The target is 3-deoxy-manno-octulosonate cytidylyltransferase from Synergistales, possibly just one domain of the enzyme. Its site combines a strand available for backbone pairing with neighbouring helices that present largely hydrophobic side chains.

Target sequence: MKTLIVIPARYASTRLPGKPLLRIAGVPLVVRVLRQAMRCTSVTDVLVAADDERIADVVRAEGGQVMLTPPDLPSGGDRVAFAAREYGPADIIFNIQVDDPLVGPDIVDPLTELLAPAECSLIP

Starting design, a 65-residue minibinder: MKKYKVYFYYKNGETVEKELTKKEIRELIKKGKFIYEPFRKKGKFYVDLKPLDDKKDFSIKIEIQ

The two are predicted to dock like this:
């Protein structure tokens, strides 16, 4: 079973340019969310879907995967859908926003169990 | 047996509320492909199920806790 987390990260915001790179306690928002996503044991891949190389550079420096996506996509949801289609097939796709730091293993891993077919978690 | 409050939002604007078991949710999601968007609102935890293929005439929200 393949479980993908996609984190949409848009630099080109008119209200808050560069929001994914804003720091909370010294750490960029995108890095904080990426670190939480990478702790999820039920997840096979974590991908940041960025619109700007500045975000991509930060993600790569953290050891994460990043895909550059068209900057003119109309929403974070559309960015996730685009990235998931380009990345490849997955059984479960999560959209995790950079502004929700409470979404991590304690939420994602139980959700993956709820959503997974019983066959994928067979017991001997 | 735990039941989850599940909301169906139809393209015509109707909202339907049901209580479903884990097994019923799994049967429901077998019928489509979704992107799962977890979020918190007013101290509760939800997941939105957004159809990846827009042929479905409804979207789904599940109250987890």

At the start, the binder's third strand pairs with target Ile93 and Asn95. Binder Ile35 and Leu52 meet the target helix around Ala81, while the binder's helix and other strands cover target Ile107, Leu111, Leu114 and Leu115. Every structure and outcome here comes from computational prediction, with nothing measured in a lab.

Round 1. Binding with Y36M, P38R and F39L is predicted to worsen sharply. All three lie in the binder's third strand, where Tyr36 pairs with the target backbone and Pro38 rests against target Phe94, Val103 and Leu111. The variant cannot be placed reliably, so its contacts are unknown. A charged arginine probably suits that greasy patch poorly, though the swaps cannot be judged separately.

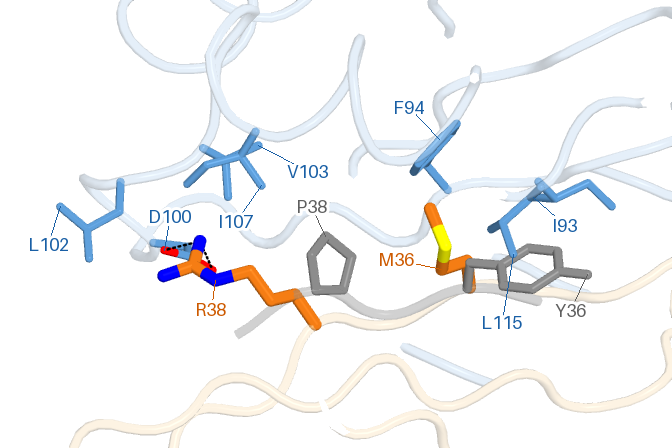
Y36M and P38R near target Ile93, Phe94, Val103 and Leu115, with old side chains gray, new ones orange and target residues blue. Here and below, any dashes link polar atoms that lie close in one sampled model; only those that persist from model to model count as bonds in the text.

Round 2. Where Y4I, F34L and E37L are made, predicted affinity drops steeply. In the starting design, binder Tyr4 leans on target Leu114, Glu37 hydrogen-bonds to target Asn95, and Phe34 only grazes target Ile93. Again no dependable complex emerges. Leucine cannot supply a side-chain hydrogen bond, but losing either aromatic ring could matter as much.

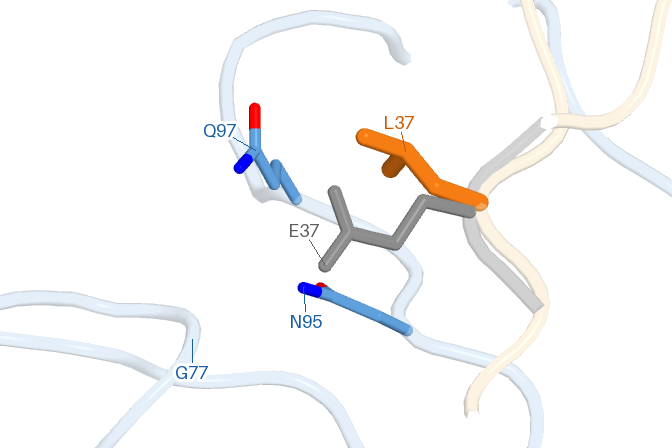
E37L beside target Gly77, Asn95 and Gln97.

Round 3. Were the binder to take on R26K, Y36A and E37Q, the expected result would be improved binding. On the binder's helix, Lys26 keeps arginine's hydrogen bonds to the backbone of target Glu113, Leu114 and Ala116, gives up the salt bridge to Glu113 and reaches target Ala118. Binder Ala36 retains the strand pairing and the contact with target Phe94 but leaves target Ile92 and Leu115. Binder Gln37 touches target Asn95 without the earlier hydrogen bond.

Elsewhere, binder Leu49 now reaches target Leu115, and binder Phe45 reaches target Leu102. Removing the bulky tyrosine may let the sheet settle closer, although no swap is tested alone. All three carry forward in the best design so far.

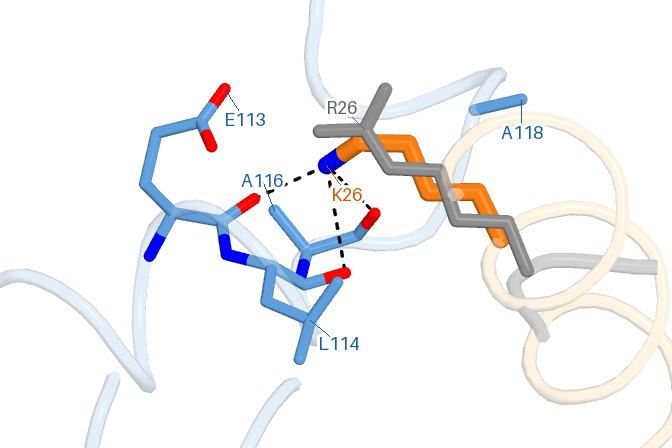
R26K with target Glu113, Leu114, Ala116 and Ala118.

Round 4. K26L and A36T likely make a poorer binder than the best design so far. Binder Leu26 touches target Leu115 and Ala116, but has no amino group to continue lysine's hydrogen bonds to the end of that helix. Binder Thr36 stays paired, adding a hydrogen bond to the backbone of target Ile93 and a contact with target Leu115. Meanwhile, binder Lys22 trades its salt bridge with target Glu113 for a backbone hydrogen bond, and binder Ile29 and Ile35 lose some packing. Either the missing lysine or crowding by threonine could be responsible.

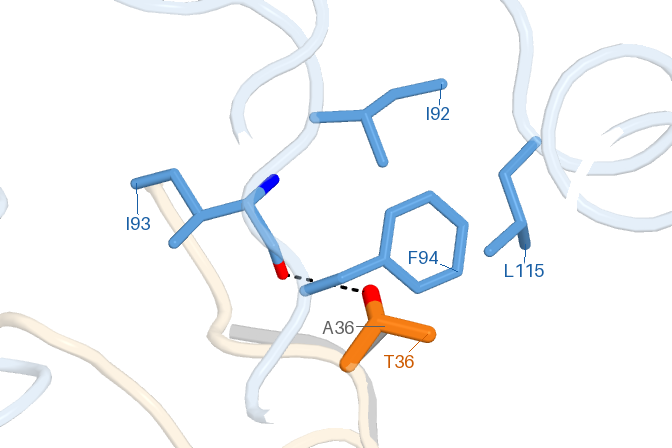
A36T among target Ile92, Ile93, Phe94 and Leu115.

Round 5. With I35Y and P38V in place, the binder is modelled to bind much worse. Binder Ile35 fits among target Val80, Ala81, Ile93 and Asn95, whereas tyrosine keeps only Val80, and binder Leu52 loses its hold on target Ala81 and Arg85. Binder Val38 gains a backbone hydrogen bond with target Asn95 and shifts its packing from target Ile96 and Leu111 to Phe94 and Val103. A reasonable reading is that the ring is too large for isoleucine's niche and displaces the neighbouring binder loop.

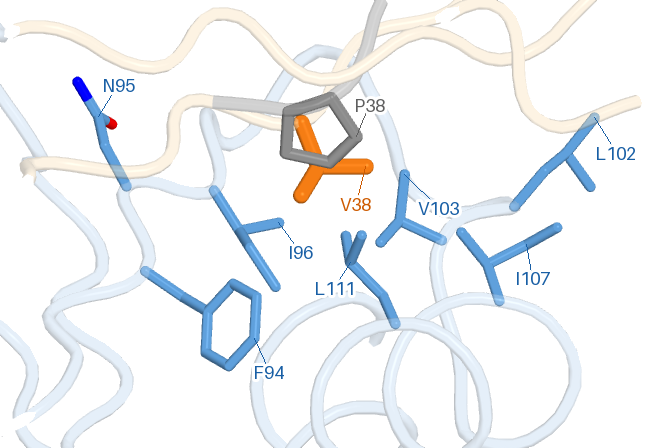
P38V with target Phe94, Asn95, Ile96, Val103 and Leu111.

Round 6. Computed binding with K30M, F39L and V47E worsens greatly. Val47, in the binder's fourth strand, sits on target Leu111, and glutamate there lies against both Leu111 and Leu115. Burying a carboxylate between leucines is a probable cost, since they cannot replace the water it loses. The other swaps may contribute: binder Met30 moves from target Glu119 to Pro117 and Ala118, while binder position 39 still only brushes target Leu102.

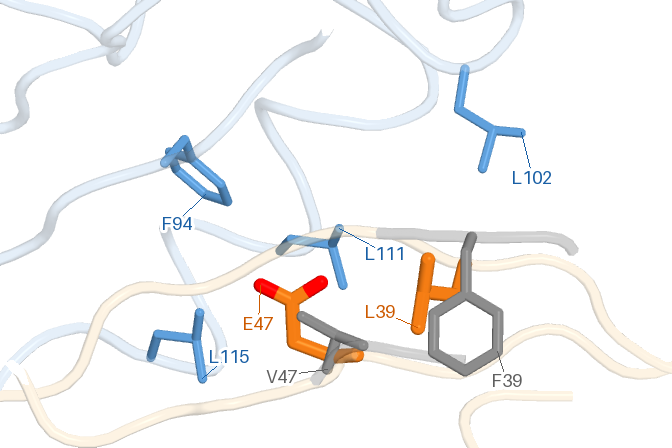
V47E and F39L near target Phe94, Leu102, Leu111 and Leu115.

Round 7. Where Y4W and E27Q are made, predicted affinity is about preserved. Tryptophan in the binder's first strand covers target Leu114 as tyrosine does, and binder position 27 loses only a marginal contact with target Ala118. The larger ring appears to be tolerated without adding anything, and neither swap is kept.

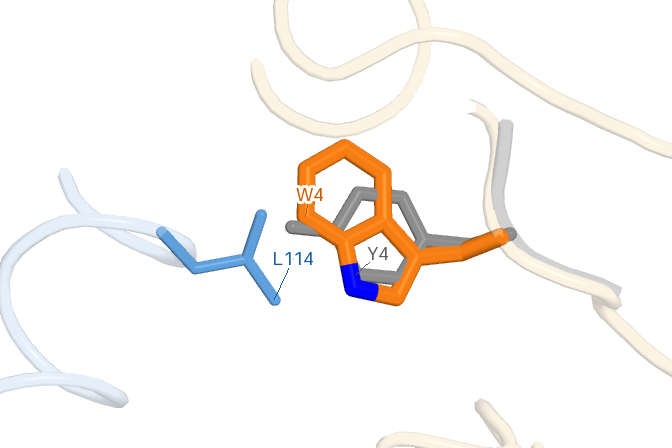
Y4W beside target Leu114.

Round 8. Were the binder to adopt A36H and I62V, the prediction would be weaker binding. Binder His36 preserves the strand pairing and spreads over target Ile93, Phe94 and Leu115, but binder Leu49 loses its contact with that leucine. Val62, in the binder's fifth strand, also gives up a faint contact with it. This suggests that a larger side chain at position 36 competes with other binder residues for the same surface.

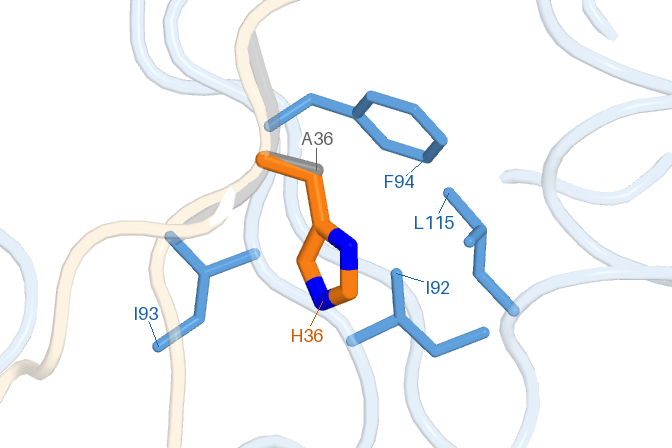
A36H with target Ile92, Ile93, Phe94 and Leu115.

Round 9. Y4N, F34Y and I35V give what is expected to be a poorer binder than the best design so far. The short, polar Asn4 no longer covers target Leu114, and binder Val35, a carbon smaller than isoleucine, falls short of target Ala81. Binder Tyr34 stays at the fringe of the interface. A new salt bridge between binder Lys30 and target Glu119 apparently does not make up for the lost hydrophobic packing.

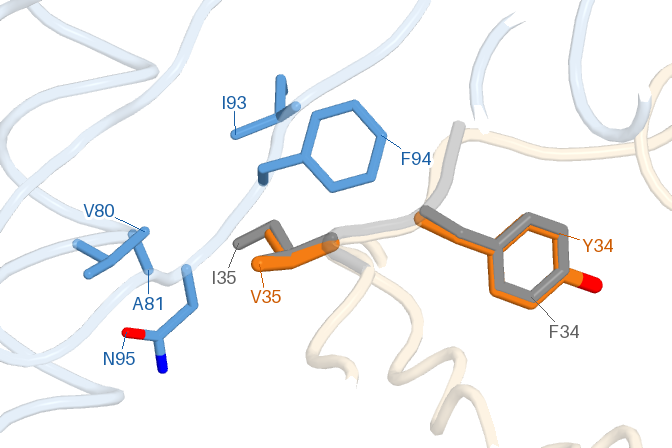
I35V and F34Y near target Val80, Ala81, Ile93 and Asn95.

Round 10. With I35V and L52N in place, the design is predicted to bind worse. Leu52, in a binder loop, lies against target Ala81 and Arg85 and hydrogen-bonds to the arginine through its backbone. Asparagine makes only glancing contacts with target Ala81 and Ile93, and binder Val35 now misses both target Val80 and Ala81. Both swaps withdraw nonpolar surface from the same target helix, which probably explains the decline.

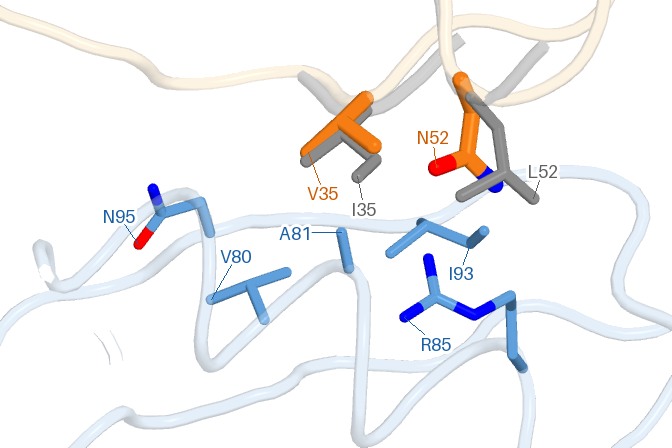
I35V and L52N with target Val80, Ala81, Arg85 and Ile93.

Round 11. Binding with I25M and F34L is computed to worsen severely. Met25, on the binder's helix, meets target Leu114 as isoleucine does, and binder Leu34 skims target Ile93 as phenylalanine does. The contacts do not explain this result. One possibility is that the original residues support the binder's own fold.

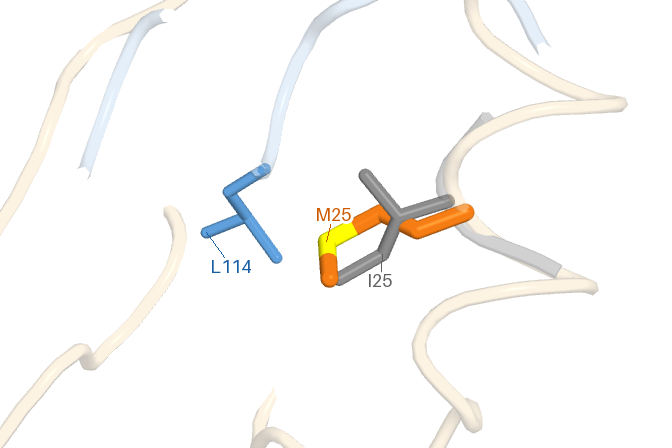
I25M beside target Leu114.

Round 12. Where A36F and F39Y are made, modelled affinity falls. Binder Phe36 recovers the starting tyrosine's contacts with target Ile92 and Leu115, and binder Leu49 again loses Leu115. Binder Tyr39 remains at the edge of target Leu102. The resemblance to the histidine variant strengthens the inference that bulk at position 36 obstructs better packing nearby.

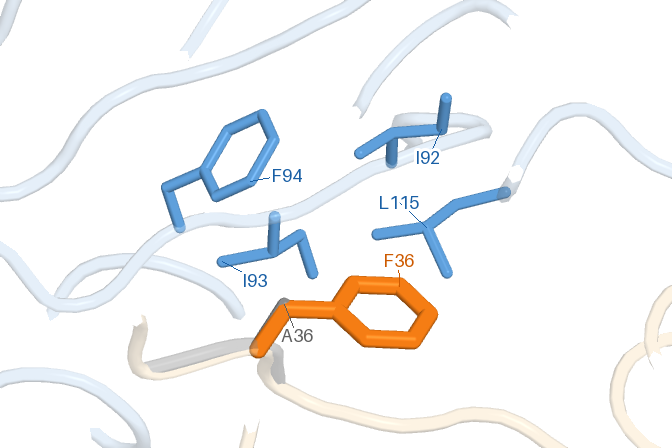
A36F among target Ile92, Ile93, Phe94 and Leu115.

Round 13. Were the binder to take on I29V and I64F, the predicted result would be stronger binding. Phe64, in the binder's fifth strand, offers target Leu111 a broader hydrophobic face than isoleucine does. Binder Val29 draws back from target Leu115, while Lys26 on the same binder helix gains packing against target Leu114 and Ala116. The benefit could come from the ring, a reseated helix or both. The pair carries forward in the best design so far.

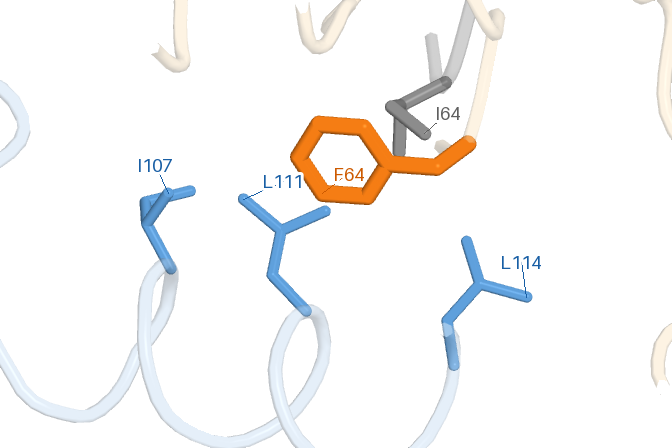
I64F with target Ile107, Leu111 and Leu114.

Round 14. T15V, F34V and I62L yield a binder predicted to be far poorer than the best design so far. Binder position 15 makes no lasting target contact, and positions 34 and 62 are marginal before and after. Binder Phe45 loses target Leu102, yet binder Lys26, Val29 and Gln37 gain interactions, so the contacts hardly account for so large a drop. As in round 11, removing the ring of binder Phe34 may disturb the fold.

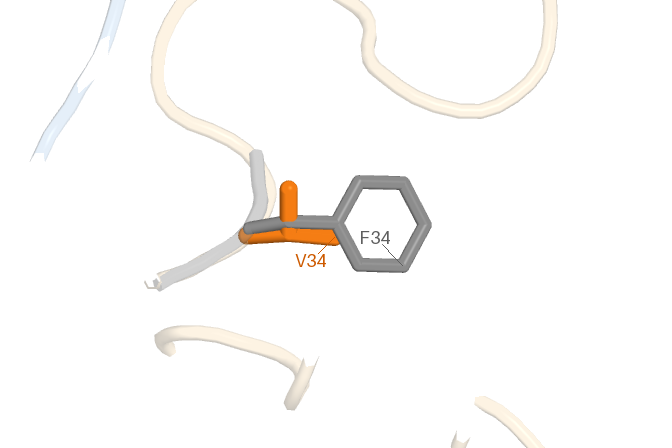
F34V, with no target residue near enough to be drawn.

Round 15. With F39Y, F45W and L52M in place, the binder is expected to bind about the same. Trp45, in the binder's fourth strand, keeps target Leu102 and Ile107 and adds Val103. Binder Met52 keeps target Ala81 and Arg85 and adds Ile93, but loses the backbone hydrogen bond, while binder Tyr39 has no stable contact. Gains and losses may cancel, and the swaps are not retained.

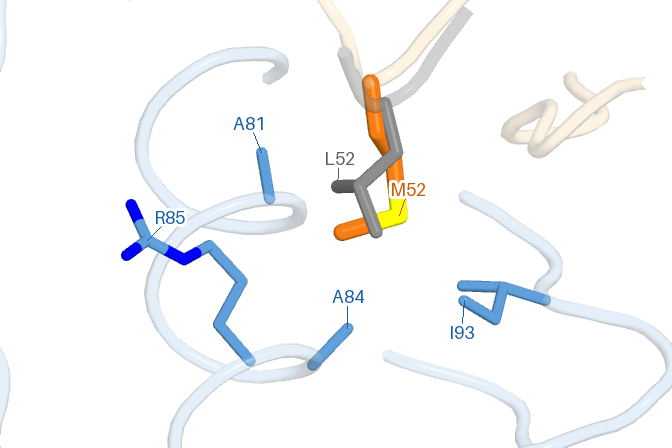
L52M near target Ala81, Ala84, Arg85 and Ile93.

Round 16. Predicted binding with I35R, F39Y and L49M worsens sharply. Binder Arg35 leaves the niche that isoleucine fills and touches target Gly77 instead. Binder Met49 still meets target Leu115 and binder Phe64 gains target Leu114, but binder Pro38, Phe45 and Leu52 all lose packing. The long, charged arginine is the leading suspect, since F39Y also appears in the neutral round 15 and methionine preserves leucine's contact.

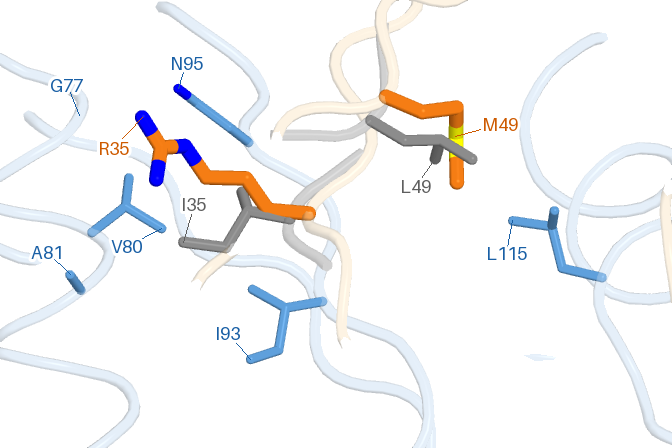
I35R and L49M with target Gly77, Val80, Ala81, Ile93 and Leu115.

Round 17. Where K33W, Q37T and F64H are made, computed affinity declines. Binder loop position 33 has no consistent target contact either way, and binder Thr37 adds a hydrogen bond to target Asn95. Binder His64 still lies on target Leu111, but its more polar ring is probably a poorer partner for leucine. The other swaps may share the cost.

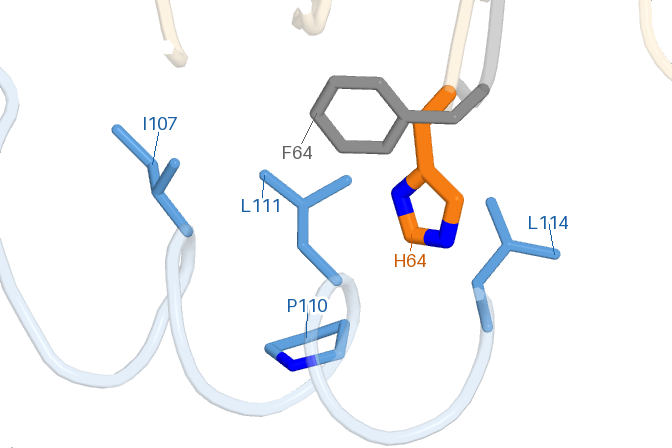
F64H beside target Ile107, Pro110, Leu111 and Leu114.

The best design overall is the one from round 13, carrying R26K, I29V, Y36A, E37Q and I64F. It is predicted to bind better than the start, with a confidently modelled interface.

Final sequence: MKKYKVYFYYKNGETVEKELTKKEIKELVKKGKFIAQPFRKKGKFYVDLKPLDDKKDFSIKIEFQ

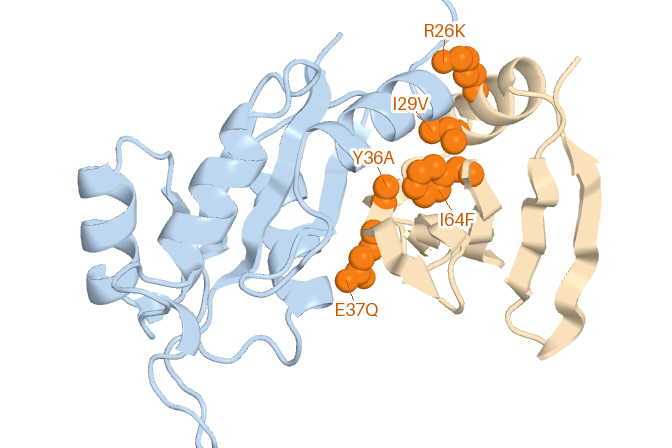
The whole final complex, with the target pale blue, the binder pale orange and the side chains that differ from the start as orange spheres.

The predictions favor a binder that pairs a strand with target Ile93 and Asn95 and packs hydrophobic side chains on either side. Because the swaps come in groups, preferences at single positions remain inferences. Along that binder strand, they point to isoleucine at 35, a small alanine at 36 that leaves room for Leu49 to reach target Leu115, and proline at 38. Binder position 52 suits leucine, or perhaps methionine, against target Ala81 and Arg85.

Across target Ile107, Leu111 and Leu114, the favored binder has aromatic rings at 4, 45 and 64 and valine at 47, with Lys26 donating hydrogen bonds to the backbone at the end of the target helix. The predictions argue against charge at binder positions 35, 38 and 47, a change of size at 35, added bulk at 36, and small or polar replacements at 4, 52 and 64. They also favor keeping binder Phe34: it scarcely meets the target, yet every variant that replaces it is predicted to bind worse.